User: The target is a CinA C-terminal domain-containing protein from Pseudomonadota, possibly just one domain of it. The site is a largely helical patch bordered by loops and strands, and the binder is a nanobody.

Target sequence: MPAKRPLNQVELLLQCCRELGIKLRTAESCTAGAVAARLASVSGASDVLDRGWITYSNQAKTDELDVPEALLLAHGAVSETVVRAMAEGAAKQQKNTCCIAISGIAGPNGGTDDKPVGTVWMAVCFSDVKVLRSKKFLFQGSRDAIQIQAVDMAVNFLLEIIQT

Starting nanobody: QVQLVESGGGLVQAGGSLRLSCAASGSISGIIVSGWYRQAPGKERELVAAITIDGTGTYADSVKGRFTISRDNAKNTVYLQMNSLKPEDTAVYYCNFVFTEIYGLRRRLTQYWGKGTPVTVSS

This is the structural model for those sequences.
């Protein structure tokens, strides 16, 4: 069936969520709200986008998303364990709700040998189907380029989980 | 449900040492990290040390070099060796275990806290 034009990835994500009765939440560190803004830029996003947190500091991750301080001290904010905790904290076991959490090093400073600039962890928690998945990415380029790649990948990762 | 029991607190002179223990009762698996917190009178609770399941300890700046966290996985017990104690270390010390509960396909982080063990360091 021909469509008027192909949907972009955000439009497709929002359409899938709307059809399935799914609400989206975001928990963002290094992207600083850019994922939520990307979702909100599409008309009708209010049917799907419920809320987001910008937990730029470790204290905010604990205060807002219930991330244990011991995890942050032991593993650092850019880690699988912390990003999974962020996603679970944001989902708050709310039914029909899917949350993506993002934590990473956009640079130009802050990288280490183990976690170079461009390291970004993402986790998706879909509480109704009891899914928690995480992925690690290594993006290239300037701070802006890393952040843009992270936003694009966050949309793709959400779409992958929702279509499964 | 898991219960945590701290021991080893007490009164000690400045420069002295104490060793705190925290034993978990009950059946517990899936421990990710354990930690020691402290709360002085009129202050907020603060994290002083954390240890991963593989034994890597990490410390707050205020205790680095003086305190050592360790664990015995067979006994589900975490220790805090406190050396060169200062009056500023006076507080109630609480242990904390963080673990993953799995039910069905779902995972959830859960924290358990001890009741606390008081430490007084006199000058």
């Amino acid at each position: 069936m021909p469509a008027k034009r192909p949907l972009n990835q955000v439009e497709l994500l929002l359409q899938c969520c709307r059809e399935l009765g799914i609400k989206l939440r975001t928990a963002e560190s290094c992207t600083a709200g850019a994922v939520a803004a990307r979702l909100a830029s599409v008309s009708g996003a209010s049917d799907v986008l419920d809320r987001g947190w910008i937990t730029y500091s470790n204290q905010a991750k604990t205060d807002e998303l219930d991330v244990p301080e011991a995890l942050l001290l032991a593993h650092g904010a850019v880690s699988e364990t912390v990003v999974r905790a962020m996603a679970e904290g944001a989902a708050k076991q709310q039914k029909n709700t899917c949350c993506i959490a993002i934590s990473g090093i956009a640079g130009p400073n802050g990288g280490t040998d183990d976690k170079p600039v461009g390291t970004v962890w993402m986790a998706v928690c879909f509480s109704d189907v009891k899914v928690l998945r995480s992925k690690k990415f290594l993006f290239q380029g300037s701070r802006d380029a890393i952040q843009i790649q992270a936003v694009d990948m966050a949309v793709n990762f959400l779409l992958e989980i929702i279509q499964t | 449900q898991v219960q945590l029991v701290e021991s080893g607190g007490g009164l000690v002179q400045a420069g002295g040492s104490l060793r705190l223990s925290c034993a978990a009762s009950g059946s517990i698996s899936g421990i990710i990290v354990s930690g020691w917190y402290r709360q002085a009178p009129g202050k907020e609770r603060e994290l002083v040390a954390a240890i991963t399941i593989d034994g890597t300890g990490t410390y707050a700046d205020s205790v680095k070099g003086r305190f050592t966290i360790s664990r015995d996985n067979a006994k589900n017990t975490v220790y805090l060796q406190m050396n060169s104690l200062k009056p500023e270390d006076t507080a109630v010390y609480y242990c904390n275990f963080v673990f993953t509960e799995i039910y069905g396909l779902r995972r959830r982080l859960t924290q358990y806290w001890g009741k606390g063990t008081p430490v007084t360091v006199s000058s």

How do the two meet?

Expert: Every structure and outcome here is computed, and none of these nanobodies has been made or assayed. Numbering runs sequentially along each chain, with no antibody scheme.

The target presents Pro68 in a loop, followed by helical Glu69, Ala70, Leu71, Leu73, Ala74 and His75. The nanobody covers this stretch with all three CDRs and with framework residues Tyr37 and Leu47. Its CDR3 also reaches the target's Arg84, Ala85, Gln93 and Leu132.

User: What does Val98Met + Leu105Arg, both in CDR3, do to the starting design?

Expert: Predicted affinity falls sharply. The binder's Val98 originally rests against the target's Pro68, while Leu105 only grazes Val129 and Lys130. The mutant cannot be placed reliably, so its contacts are unknown. Methionine may be too long for the space, or arginine may be unwelcome near a lysine, but the pair does not separate these possibilities.

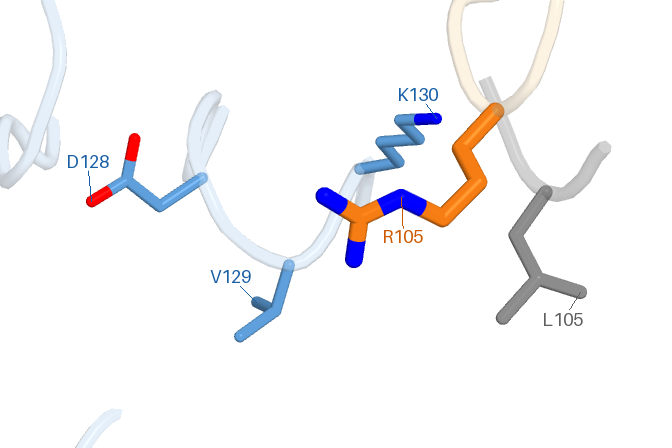
Leu105Arg laid onto the earlier design's pose, with the old side chain in gray, the new one in orange and target Asp128, Val129 and Lys130 in blue. Throughout, dashed lines are the polar contacts of just the one model drawn; only those that persist from model to model count as bonds in the text.

User: And Leu109Ile, further along CDR3?

Expert: It comes out behind in the prediction. Leucine lies against the target's Ala85. Isoleucine keeps that contact, adds Pro68 and makes a backbone hydrogen bond to Glu88, while the binder's Arg107 loses Leu132. Branching closer to the backbone may shift the loop, but the contacts do not clearly explain the setback.

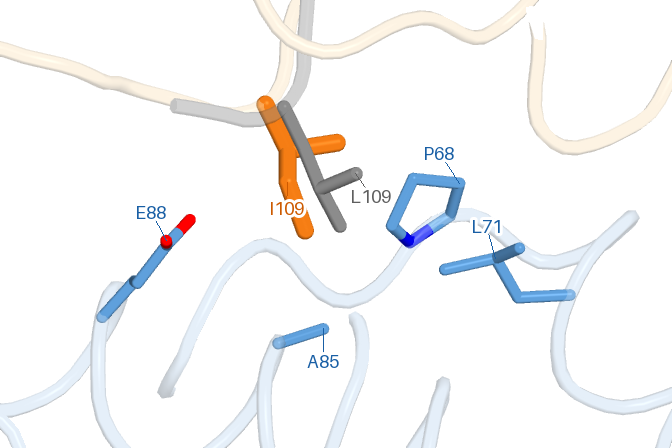
Leu109Ile with target Pro68, Leu71, Ala85 and Glu88.

User: How about Tyr103Leu + Leu109Val, also in CDR3?

Expert: The calculation strongly disfavors this mutant. Neither residue at binder position 103 has a lasting target contact. Val109 behaves like isoleucine, adding Pro68 and the backbone bond to Glu88 while retaining Ala85. The binder's Ile32 also gains Thr81, and Val98 gains Leu71. These additions leave the loss unexplained, and either mutation could be responsible.

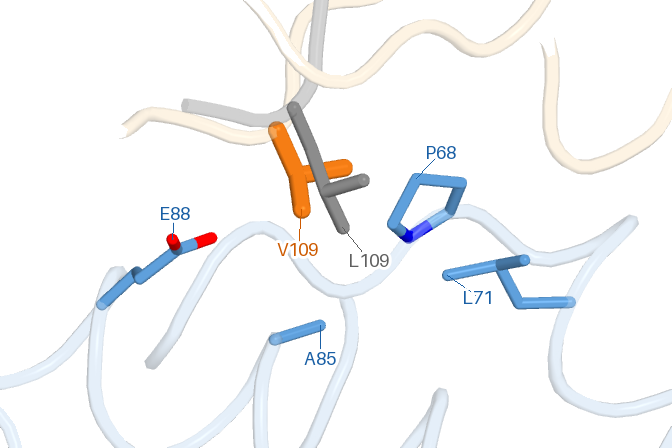
Leu109Val with target Pro68, Leu71, Ala85 and Glu88.

User: What happens with the neighboring pair Arg108Val + Leu109Arg?

Expert: It is expected to reduce affinity greatly. The binder's Arg108 starts with only glancing contact to the target's Glu88 and Gln93, and Leu109 sits on Ala85. The mutant has no dependable binding arrangement. Putting a charge where leucine meets a nonpolar surface could be costly, though losing Arg108 may matter too.

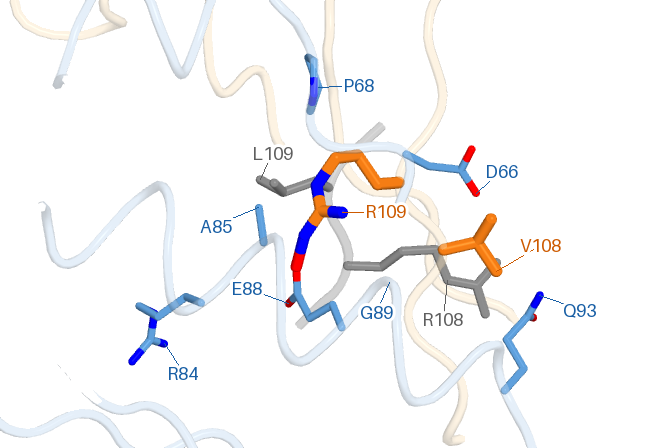
Arg108Val + Leu109Arg with target residues including Pro68, Arg84, Ala85, Glu88 and Gln93.

User: What if Leu109Gly removes that side chain altogether?

Expert: This is computed to be unfavorable. Glycine gives up the target's Ala85 and finds no steady replacement. The binder's Arg107 moves away from both Leu132 and the similarly charged Arg84, while Val98 picks up Leu71. Leucine's nonpolar bulk probably helps seat the loop, and glycine's flexibility may loosen it. The starting design remains the running best.

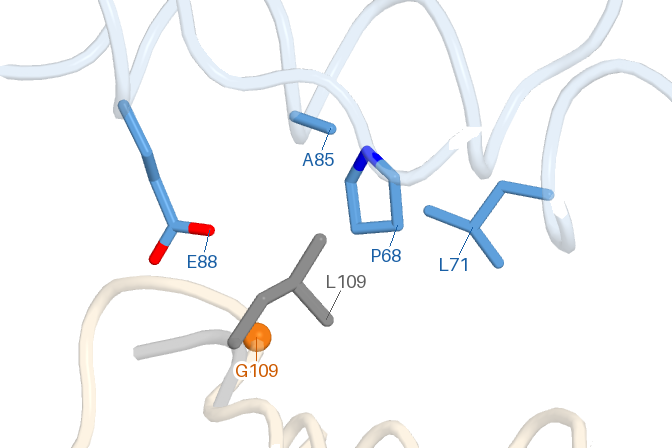
Leu109Gly with target Pro68, Leu71, Ala85 and Glu88.

User: How does Thr58Leu + Leu105Asp fare, spanning CDR2 and CDR3?

Expert: It comes out far behind in the prediction. Thr58 touches the target's Leu73, and leucine extends that to Ala74. Asp105, however, loses the faint contact with Val129 and Lys130, showing no stable salt bridge to the lysine. Elsewhere, the binder's Ala50 loses Leu73 and Arg107 loses Leu132. The larger Leu58 might displace Ala50, but the damage cannot be assigned to one mutation.

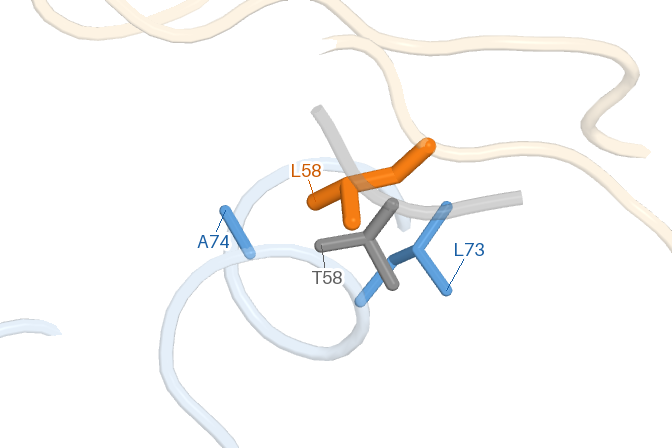
Thr58Leu with target Leu73 and Ala74.

User: What about Val98Asp by itself?

Expert: Predicted affinity drops steeply. Valine's contact with the target's Pro68 gives way to a complex too uncertain to interpret. A carboxylate pays heavily for leaving water, and a proline ring offers no compensating hydrogen bond donor, so this spot probably needs a nonpolar side chain.

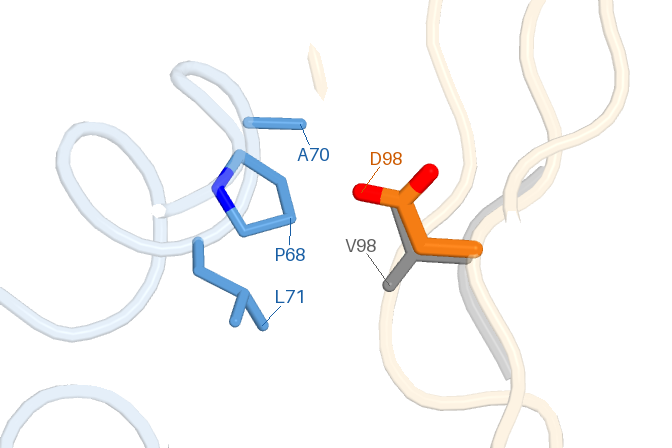
Val98Asp laid onto the earlier design's pose, with target Pro68, Ala70 and Leu71.

User: And Thr52Asn in CDR2?

Expert: It is computed to be highly unfavorable. Threonine and asparagine both just brush the target's Ala74 and His75, and the only contact lost is the distant one between the binder's Arg107 and the target's Leu132. That hardly explains so large an effect. Threonine's branched shape may support the strand leading into the CDR2 turn.

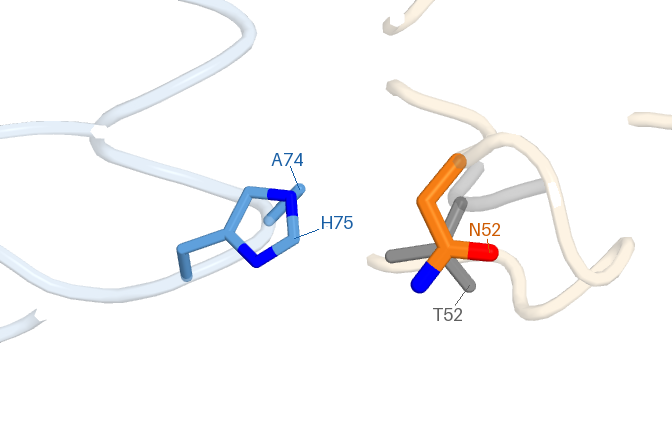
Thr52Asn with target Ala74 and His75.

User: What does Arg108Lys + Leu109Arg give?

Expert: This mutant is heavily disfavored by the calculation. No trustworthy pose emerges to replace Leu109's contact with the target's Ala85 or Arg108's light touch on Glu88 and Gln93. Lysine preserves the charge at 108, yet the outcome resembles that with valine. Suspicion therefore falls on the shared Arg109, although it never appears alone.

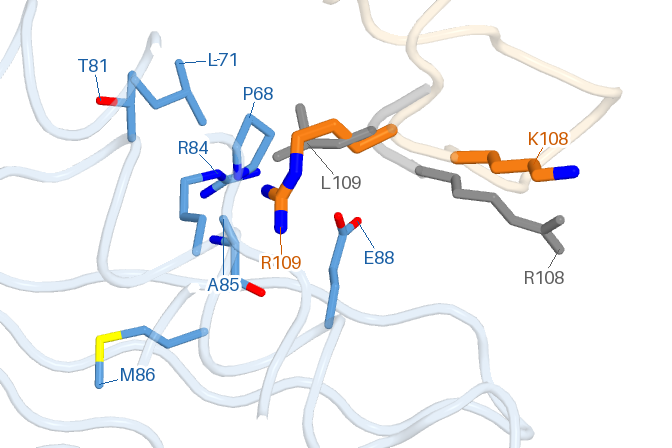
Arg108Lys + Leu109Arg laid onto the earlier design's pose, with target residues including Pro68, Leu71, Arg84, Ala85 and Glu88.

User: How about Thr58Asn + Leu105Gly?

Expert: It comes out ahead in the prediction and becomes the running best, so both mutations carry forward. Asn58 keeps threonine's contact with the target's Leu73 and adds Ala74. Gly105 only skims Lys130, where leucine also skims Val129. Leu58 reaches Ala74 too, so reach alone is unlikely to explain the gain. Asparagine's amide may suit the exposed backbone there, or glycine may ease the CDR3 turn, and neither can claim sole credit.

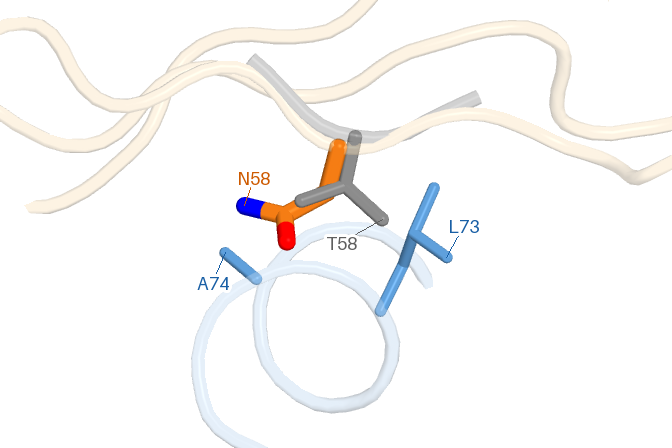
Thr58Asn with target Leu73 and Ala74.

User: On that design, what does Val33Ala in CDR1 do?

Expert: It is expected to enhance affinity, and it joins the running best. Valine touches the target's Ala70 and Leu71, whereas alanine keeps only Leu71. Around it, the binder's Ile32 gains a backbone hydrogen bond to His75, and Ala50 and Thr52 both settle against Ala74, although Asn58 loses its packing there. The smaller side chain seems to let CDR1 and CDR2 close in on the helix.

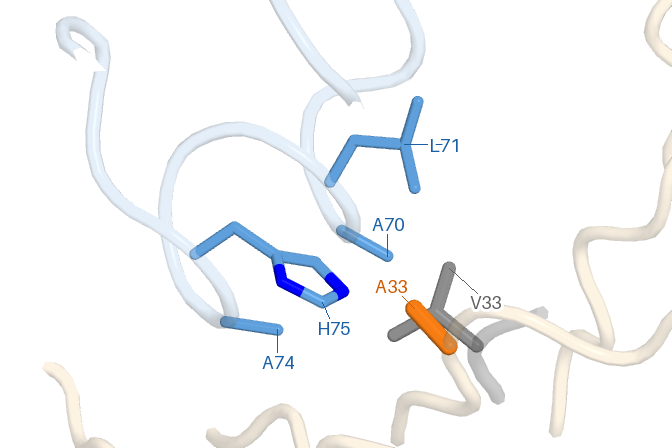
Val33Ala with target Ala70, Leu71, Ala74 and His75.

User: And Tyr59Phe + Val98Leu, in CDR2 and CDR3?

Expert: Predicted affinity falls far below that of the running best. Binder position 59 stays at the fringe of the target's Leu73 with either ring. Val98 by now touches Pro68 and Leu71, and leucine adds Ala70, but the binder's Ala33 loses Leu71 and Tyr37 loses Glu69. Extra bulk at 98 may wedge the surfaces apart, which would also fit the methionine mutant. A cost from losing Tyr59's hydroxyl cannot be excluded.

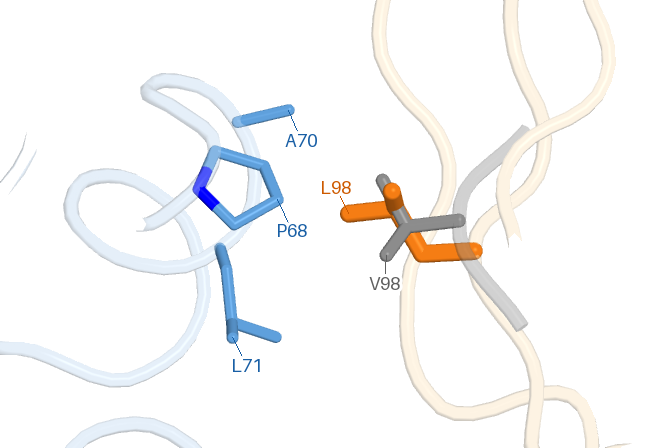
Val98Leu with target Pro68, Ala70 and Leu71.

User: What about Ile32Tyr + Arg108Tyr, in CDR1 and CDR3?

Expert: The calculation disfavors it. Tyr32 retains isoleucine's contact with the target's Leu71 and the backbone bond to His75, and adds Thr81. Tyr108 leans on Gln93, where arginine only grazes Gln93 and Glu88. These contacts do not account for the decline. A ring may fit poorly at 32, or the positive charge near Glu88 may be missed.

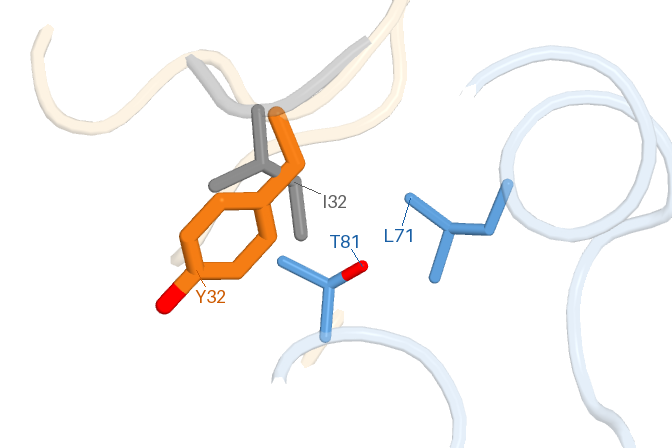
Ile32Tyr with target Leu71 and Thr81.

User: How does Gly30Asn + Ile32Leu fare, both in CDR1?

Expert: Predicted affinity rises, making this the running best. Binder position 30 has no persistent target contact before or after. Leu32 keeps the target's Leu71 and the backbone bond to His75 while adding Thr81. Tyrosine reaches the same residues, so any advantage would presumably lie in leucine's smaller, flexible shape. Asn30 could instead be helping by steadying the loop.

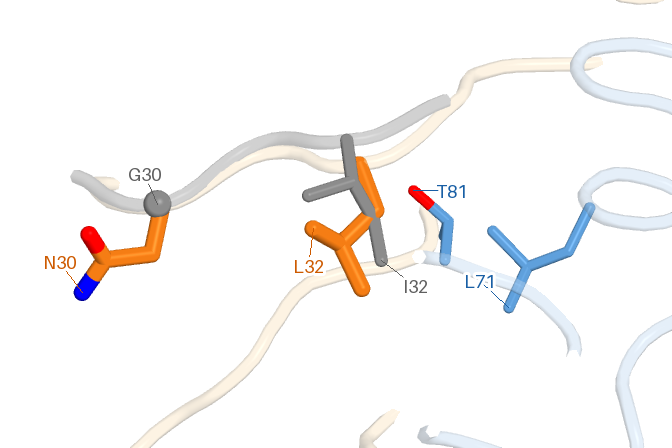
Gly30Asn + Ile32Leu with target Leu71 and Thr81.

User: And Leu109Ile + Thr110Val in CDR3?

Expert: It comes out about level in the prediction, so the running best stays. Leu109 now lies against the target's Pro68 and Leu71, and isoleucine trades Leu71 for Ala85 and Glu88. Neither residue at binder position 110 engages the target steadily. Isoleucine alone is unfavorable in the starting design, so its effect may depend on the surrounding fit or be offset by Val110.

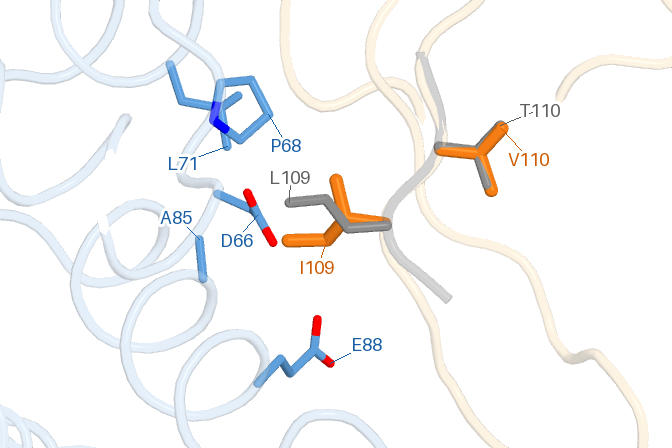
Leu109Ile + Thr110Val with target Asp66, Pro68, Leu71, Ala85 and Glu88.

User: Which design is best overall?

Expert: It carries Gly30Asn + Ile32Leu + Val33Ala + Thr58Asn + Leu105Gly. It comes out far ahead of the start in the prediction, with a confidently modelled interface.

Final nanobody: QVQLVESGGGLVQAGGSLRLSCAASGSISNILASGWYRQAPGKERELVAAITIDGTGNYADSVKGRFTISRDNAKNTVYLQMNSLKPEDTAVYYCNFVFTEIYGGRRRLTQYWGKGTPVTVSS

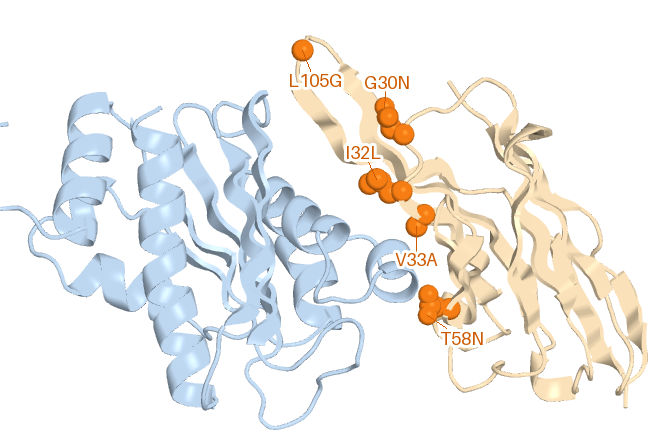
The whole final complex, with the target in pale blue, the binder in pale orange and the side chains that differ from the start as orange spheres.

User: So what does this target want from a binder?

Expert: The predictions favor a close, mostly nonpolar fit around the target's Pro68 to His75. The binder's Leu32, Ala33, Val98 and Leu109 surround Leu71, with Val98, Leu109 and Gln111 covering Pro68. Tyr37 and Leu47 meet Glu69, while Leu47, Ala50 and Asn58 meet Leu73. Three hydrogen bonds complete the modelled fit: Tyr37 to the backbone of the target's Ala70, Asn58 to the backbone of Ala74, and the Leu32 backbone to His75.

The favored binder side chains are a small one at 33, valine at 98, threonine at 52 against the target's Ala74 and His75, and a medium aliphatic one at 109, preferably leucine. Asn30 with Leu32, and Asn58 with Gly105, are supported only as pairs.

The calculations argue against aspartate at 98, asparagine at 52 and glycine at 109. Less certainly, because other mutations accompany them, they argue against larger residues at 98, arginine at 109 and charges at 105. Added contacts alone are a poor guide here, and the predictions favor side chains sized to let their neighbors reach the helix too.